# Mutations in a minibinder against an EthD domain-containing protein

The target was an EthD domain-containing protein.

Target sequence: MMKMVDLLVRKDGMTHEEFEEYWLEEHSELAKELPGLRKYVTSVSKDPEKAGYDGVLELYFDSTADMKAAFDSEKGTEVMADAAEFIDTEQGPTLILDETVQLDDLD

Starting binder sequence: SAFYETVRNVLRLHLKFVQFYDSKEEAKAANEKFKARLKKLAGVSDKLLEVVERIFNMALEAGEAYRKDPAVRKAIFDEYDKETKELQ

A model of the two together, with the target as the first chain:
């Protein structure tokens, strides 16, 4: 399973709490509509000032081709435009990864 | 204006993602689709799309320097700001 991981910095002028609220209650509903998206995980920093980031985004797809198609879609552009309302677009590394689960004992 | 700033930010995110494509040809193809979507969704004029194309090409020509050097990214988006001011 492949995924995209993005480390997020809140848009200038927002509090961390405002970032969390917008992301979890507004943006996430739009982002869930990405075509081919298999899993969507939002992780909010417990201490953004020490971490240097407000959150971590994870998007799962069956393939890199499916991921590219999602972001090349009309919905993909809408998601990017909405993301610009709450993240600092100049910051935050992005990784495209192959995930291997080494242990899963969360049941 | 708010409109040009929104397009600026969407373009920045687009360029960040395009860096993961396998070739310049694939990146250029993705940019054509992006421009078509901007025109449809945001009502972006042909003149603004020409600016978007120039900024995309500057980033593509900068290659690795665009990915690794914030000053290169800033210079490219300073050009965006200059060109869009001329449209107003």
């Amino acid at each position: 399973m492949m995924k995209m991981v993005d480390l997020l910095v809140r848009k200038d002028g927002m509090t961390h709490e405002e970032f969390e609220e917008y992301w979890l209650e507004e943006h996430s509903e739009l982002a869930k509509e990405l075509p081919g998206l298999r899993k969507y995980v939002t992780s909010v920093s417990k201490d953004p000032e020490k971490a240097g980031y407000d959150g971590v985004l994870e998007l799962y797809f069956d393939s890199t081709a499916d991921m590219k198609a999602a972001f090349d879609s009309e919905k993909g552009t809408e998601v990017m435009a909405d993301a610009a309302e709450f993240i600092d677009t100049e910051q935050g590394p992005t990784l495209i990864l192959d995930e291997t689960v080494q242990l899963d004992d969360l049941d | 204006s708010a409109f040009y700033e929104t397009v600026r930010n969407v373009l920045r995110l687009h360029l960040k993602f395009v860096q993961f494509y396998d070739s310049k040809e694939e990146a250029k193809a993705a940019n054509e689709k992006f421009k078509a979507r901007l025109k449809k969704l945001a009502g972006v004029s042909d003149k603004l799309l020409e600016v978007v194309e120039r900024i995309f090409n500057m980033a593509l020509e900068a290659g690795e320097a665009y990915r690794k050097d914030p000053a290169v990214r800033k210079a490219i988006f300073d050009e965006y700001d200059k060109e869009t001011k001329e449209l107003q």

All structures and binding effects described here were computed and would need experimental confirmation.

## p.Ala30Ser

Ala30, in the binder's second helix, only grazed target Asp72. The predicted effect of p.Ala30Ser was to strengthen binding, and this variant became the working design. Serine formed a hydrogen bond to Asp72, suggesting that a small hydroxyl group was enough to reach the carboxylate.

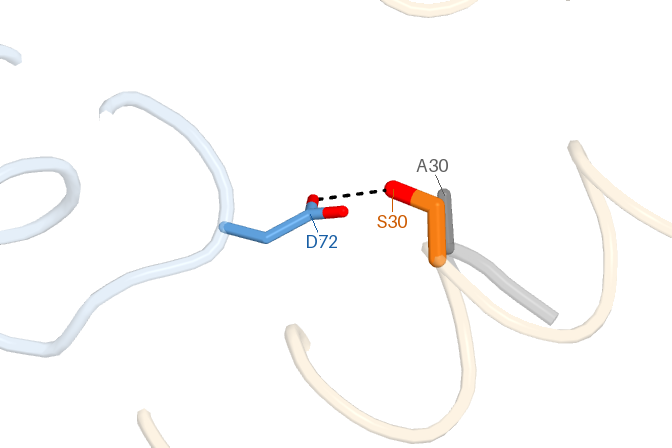
The p.Ala30Ser site beside target Asp72, with the old side chain in gray, the new one in orange and the target in blue. Only one of the repeated predictions is pictured each time, with dashes for its possible hydrogen bonds; the text follows the consensus of the predictions, so the two can differ.

## p.Ser30His

The same position was changed again, replacing the serine bonded to target Asp72. The p.Ser30His mutation left a weaker predicted binder, so serine stayed. Histidine still bonded to Asp72 and also lay against it, but binder Tyr21 lost its own bond to that residue, and binder Lys16 and Phe20 lost packing with target Thr94. The larger ring probably displaced its neighbours.

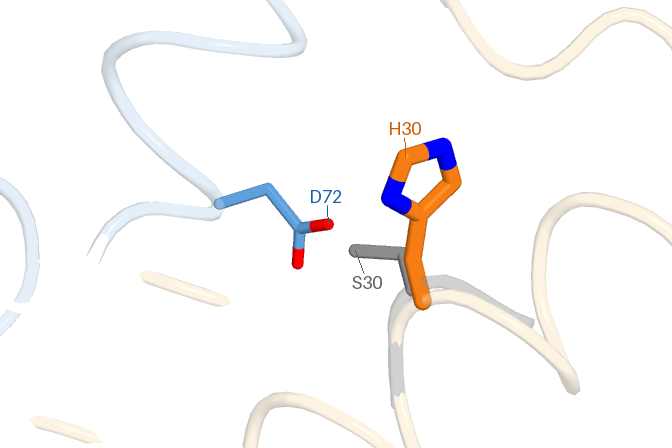
The p.Ser30His site with target Asp72.

## p.Thr6His

Thr6, early in the binder's first helix, had no persistent contact with the target. Scoring p.Thr6His suggested better binding, and the mutation was kept. Histidine rested against target Ala81 and Glu85 and hydrogen-bonded to the latter, while binder Leu13 gained contact with target Ala84. The longer side chain apparently bridged a gap that threonine could not.

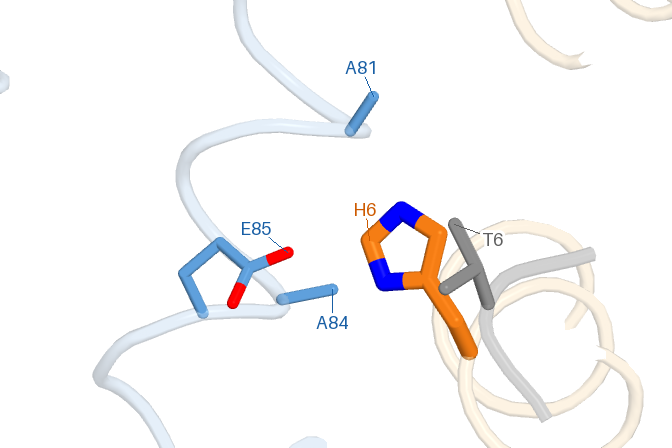
The p.Thr6His site with target Ala81, Ala84 and Glu85.

## p.Arg12Gln

Binder Arg12, in the first helix, lay against target Thr89 and Glu90, forming a salt bridge with the glutamate. Applied to the working design, p.Arg12Gln was predicted to be roughly neutral and was not adopted. Glutamine touched both residues and hydrogen-bonded to Thr89, which may have offset the lost charge pair.

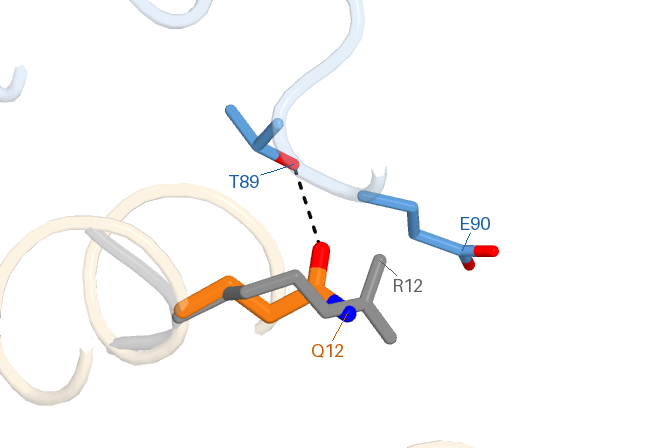
The p.Arg12Gln site with target Thr89 and Glu90.

## p.Phe17Asp, p.Glu26Tyr and p.Leu41Thr

In the binder's first helix, Phe17 touched target Phe71. In its second, Glu26 paired with target Lys68, and Leu41 leaned on target Thr77 and Glu78. Together, the mutations greatly weakened predicted binding and were discarded. No reliable bound arrangement emerged. Placing a charge against a hydrophobic patch, removing a salt bridge and shortening a nonpolar side chain could each have contributed.

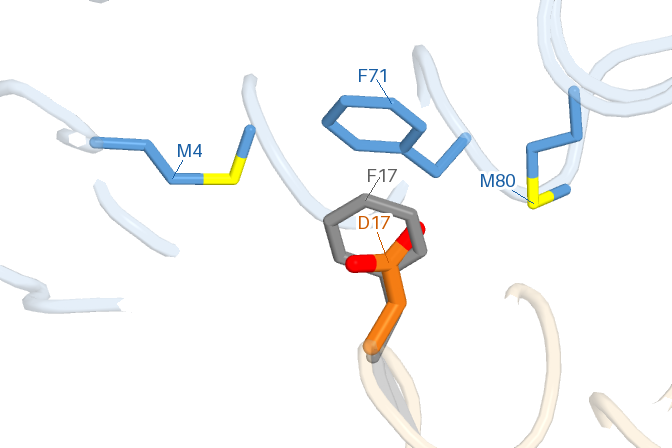
The p.Phe17Asp site with target Met4, Phe71 and Met80.

## p.Phe17Tyr

Binder Phe17, the partner of target Phe71, was next changed alone. The p.Phe17Tyr mutation left an about equally good predicted binder, and phenylalanine was retained. Tyrosine contacted target Met4, Phe71 and Met80 and hydrogen-bonded to target Asp6, but binder Leu41 lost its packing with target Thr77 and Glu78. The gains and losses may have cancelled.

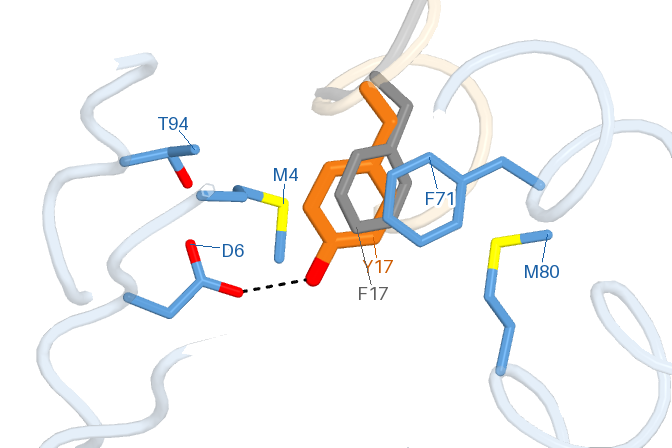
The p.Phe17Tyr site with target Met4, Asp6, Phe71, Met80 and Thr94.

## p.Leu13Ile, p.Lys16Thr and p.Glu26Gln

On the binder's first helix, Leu13 sat among target Met80, Ala83, Ala84 and Thr89, and Lys16 bonded to the backbone of target Gly92. Binder Glu26 formed its salt bridge with target Lys68. Scoring the combined mutations suggested far poorer binding, and none was kept. The complex could not be modelled with confidence. The β-branched replacements may have suited the helix poorly, but their effects could not be separated from the loss of the salt bridge.

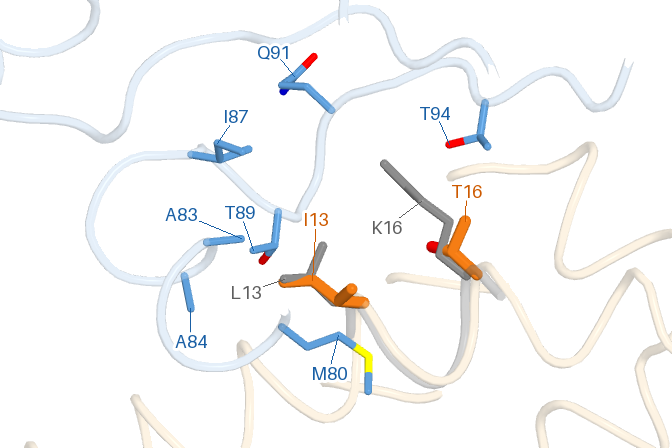
The p.Leu13Ile and p.Lys16Thr sites with target Met80, Ala83, Ala84, Ile87, Thr89, Gln91 and Thr94.

## p.His14Glu

Binder His14, in the first helix, made only glancing contact with target Met80. In the working design, p.His14Glu strongly disfavored predicted binding and was rejected. Glutamate touched Met80 just as lightly, so the contacts did not explain the result. One possibility was the cost of holding a negative charge near a nonpolar surface.

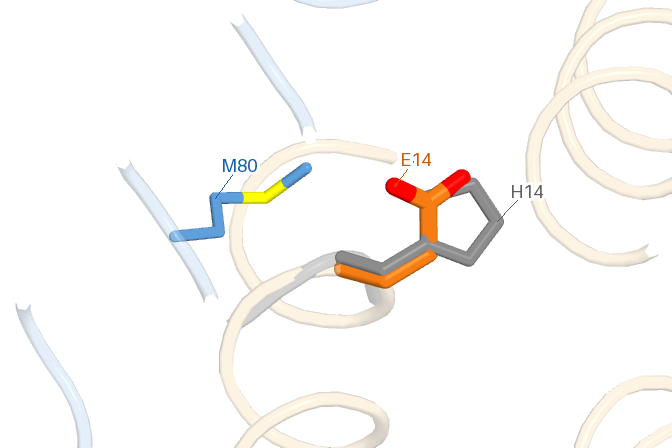
The p.His14Glu site with target Met80.

## p.Arg37Asn

Binder Arg37, in the second helix, bonded to the backbone of target Asp72 and lay along target Ser73, Glu74 and Thr77. What p.Arg37Asn did to predicted binding was strengthen it greatly, and it was carried forward. Asparagine hydrogen-bonded to Thr77 and to the backbones of Asp72 and Ser73. Elsewhere, binder Val10 and His14 gained packing with target Met80. The compact amide probably satisfied this polar site while letting the helices settle closer.

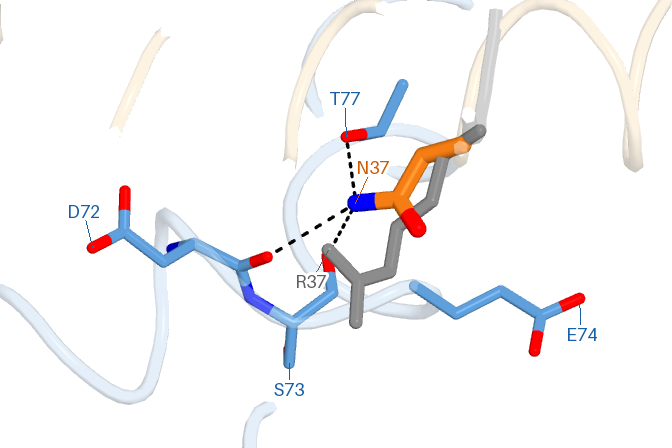
The p.Arg37Asn site with target Asp72, Ser73, Glu74 and Thr77.

## p.His6Arg, p.Arg12Asn and p.Leu41Arg

Binder His6 engaged target Ala81 and Glu85, binder Arg12 engaged target Thr89 and Glu90, and binder Leu41 covered target Glu74, Thr77 and Glu78. The mutations together left a weaker predicted binder and were dropped. Arg6 kept only packing with Glu85, Asn12 only packing with Thr89, and Arg41 merely brushed Glu78 and Ala81. Binder Asn9 also lost its hold on Thr89. This general thinning of contacts was the likely cause, although no single mutation could be blamed.

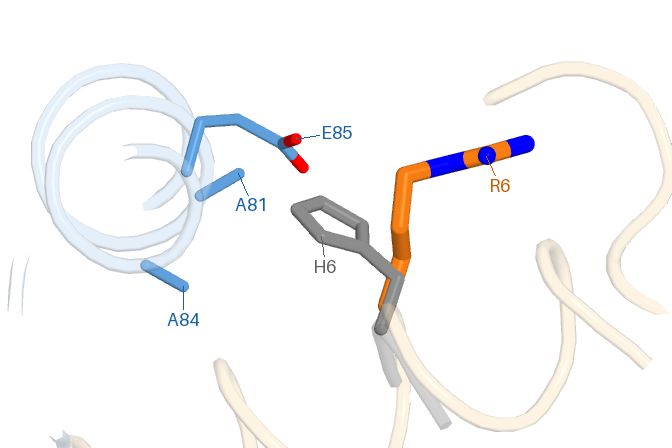
The p.His6Arg site with target Ala81, Ala84 and Glu85.

## p.Phe34Asn

Binder Phe34, in the second helix, rested on target Thr77 and Met80. Evaluation of p.Phe34Asn predicted poorer binding, so phenylalanine stayed. Asparagine hydrogen-bonded to Thr77 but no longer reached Met80, and binder Leu13 lost contact with target Ala84. The polar bond apparently could not replace the ring's hydrophobic cover.

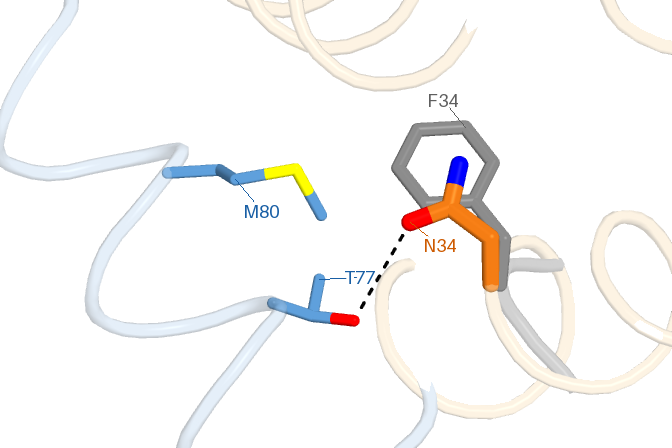
The p.Phe34Asn site with target Thr77 and Met80.

## p.Ser1Asn

Ser1, at the binder's nonhelical amino terminus, had no lasting target contact. Applied to the working design, p.Ser1Asn was essentially neutral for computed binding and was not retained. Asparagine found no partner either, presumably because the position lay too far from the interface.

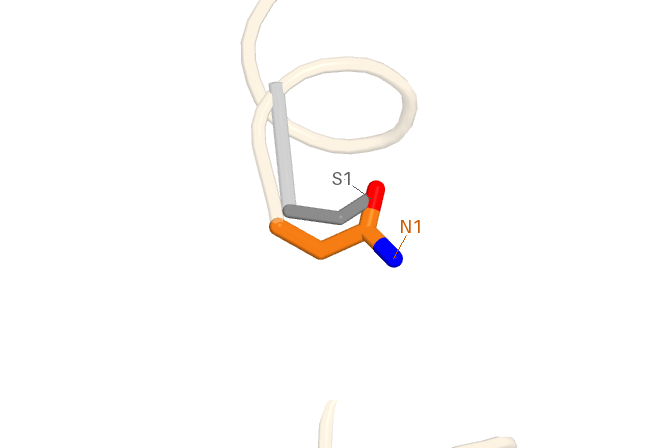
The p.Ser1Asn site, with no target residue near enough to be drawn.

## p.Asn37Asp

Binder Asn37 hydrogen-bonded to target Thr77 and to the target backbone at Asp72 and Ser73. The modelled effect of p.Asn37Asp was to weaken binding, and asparagine remained. Aspartate preserved the Thr77 bond but lost both backbone bonds. Because the two side chains are similar in size, the likely causes were the missing hydrogen-bond donor and the added negative charge near target Asp72 and Glu74.

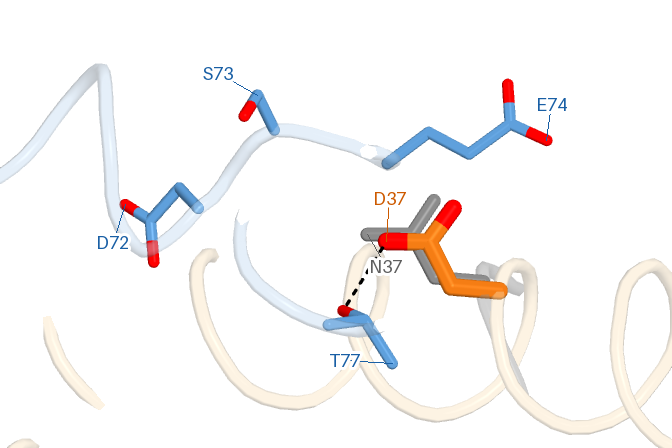
The p.Asn37Asp site with target Asp72, Ser73, Glu74 and Thr77.

## p.Lys40Leu

Binder Lys40, in the second helix, formed a salt bridge with target Glu74. With p.Lys40Leu, the design was expected to bind about equally well, and lysine was kept. Leucine lay against Glu74 instead, suggesting that the salt bridge contributed little or that packing compensated for it.

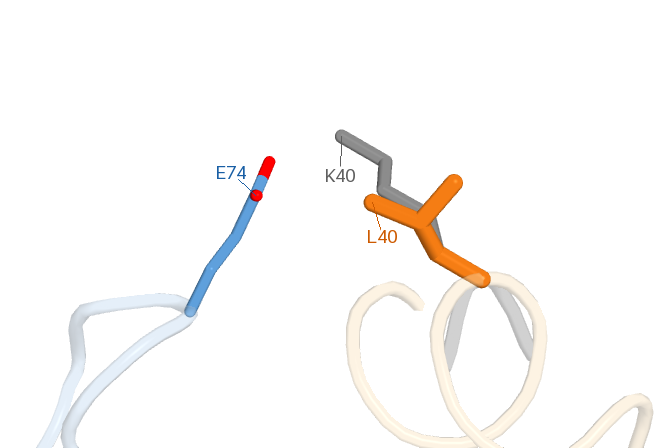
The p.Lys40Leu site with target Glu74.

## p.Val10Leu

Binder Val10, in the first helix, nestled against target Met80 and Ala81. Scoring p.Val10Leu suggested poorer binding, and the mutation was set aside. Leucine touched the same residues, but binder His14 and Phe34 lost their packing with Met80, and binder His6 lost its bond to the Ala81 backbone. The extra bulk probably propped the surfaces apart.

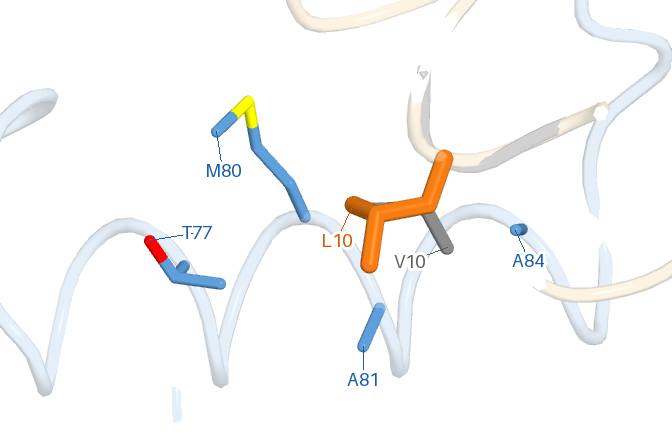
The p.Val10Leu site with target Thr77, Met80, Ala81 and Ala84.

## p.Arg12Gln, p.Phe17Ile and p.Ala42Leu

Binder Arg12 contacted target Thr89 and Glu90, and binder Phe17 met target Phe71, whereas Ala42 in the binder's second helix had no consistent partner. Applied to the working design, the mutations favored predicted binding, and all were adopted. Gln12 kept the bond to Thr89 but gave up Glu90, Ile17 reached target Met4 as well as Phe71, and Leu42 met target Ala81. The added nonpolar packing may have outweighed the loss of the salt bridge and of the hydrogen bonds made by binder His6. Although p.Arg12Gln alone had been neutral in an earlier background, the gain could not be assigned to any one mutation.

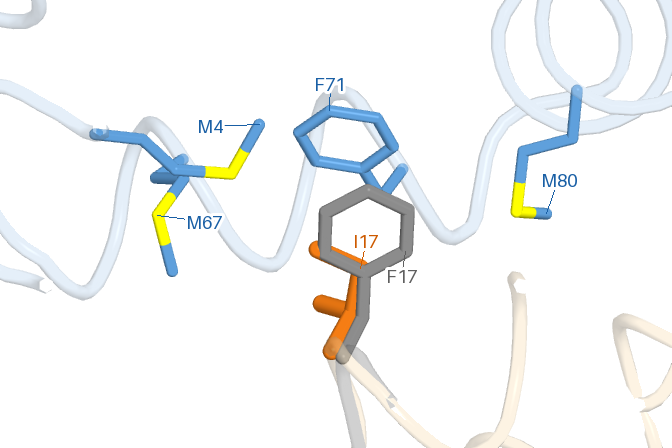
The p.Phe17Ile site with target Met4, Met67, Phe71 and Met80.

## p.Val10Phe

Binder Val10 still lay against target Met80 and Ala81. The predicted effect of p.Val10Phe was to weaken binding greatly, so valine stayed. Phenylalanine kept both contacts, but binder His14 lost packing with Met80, binder Phe34 with target Thr77, and binder Tyr21 lost its bond to the backbone of target Lys68. Together with the milder penalty for leucine, this pointed to a site with little spare room.

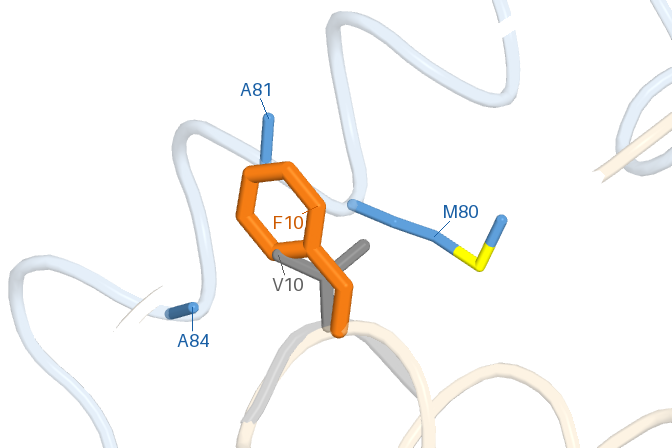
The p.Val10Phe site with target Met80, Ala81 and Ala84.

## The final design and the target's preferences

The best design carried p.Thr6His, p.Arg12Gln, p.Phe17Ile, p.Ala30Ser, p.Arg37Asn and p.Ala42Leu. It was predicted to bind far better than the starting design, and its interface was modelled with confidence.

Final binder sequence: SAFYEHVRNVLQLHLKIVQFYDSKEEAKASNEKFKANLKKLLGVSDKLLEVVERIFNMALEAGEAYRKDPAVRKAIFDEYDKETKELQ

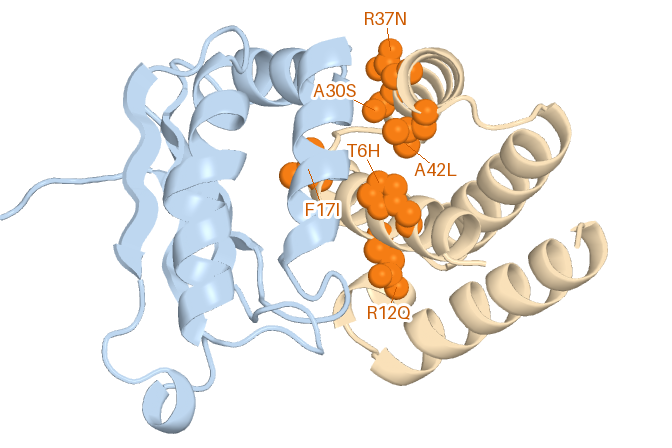
The whole final complex, with the target in pale blue, the binder in pale orange and side chains that differ from the start as orange spheres.

The predictions favored a closely fitted nonpolar centre. Binder Val10, Leu13, His14 and Phe34 surrounded target Met80, while binder Leu41 and Leu42 extended the packing along the same target helix. Binder position 17 accommodated phenylalanine, tyrosine or, alongside other mutations, isoleucine against target Phe71. Binder Phe20, which was never varied, covered target Thr94 and Ile96.

Around this centre, the predictions favored hydrogen-bonding side chains of suitable length: above all asparagine at binder position 37, facing the target backbone at Asp72 and Ser73, then serine at 30 for target Asp72 and histidine at 6 near target Glu85. Binder Asn9 and Tyr21 supplied further hydrogen bonds, binder Asp22 and Glu26 paired with target Lys68, and binder Arg8 paired with target Glu90, although none of these was tested alone. The salt bridges from binder positions 12 and 40 each appeared replaceable.

The predictions disfavored side chains bulkier than valine at binder position 10, histidine in place of serine at 30, a negative charge at 14 or 37, and a small polar residue in place of the ring at 34.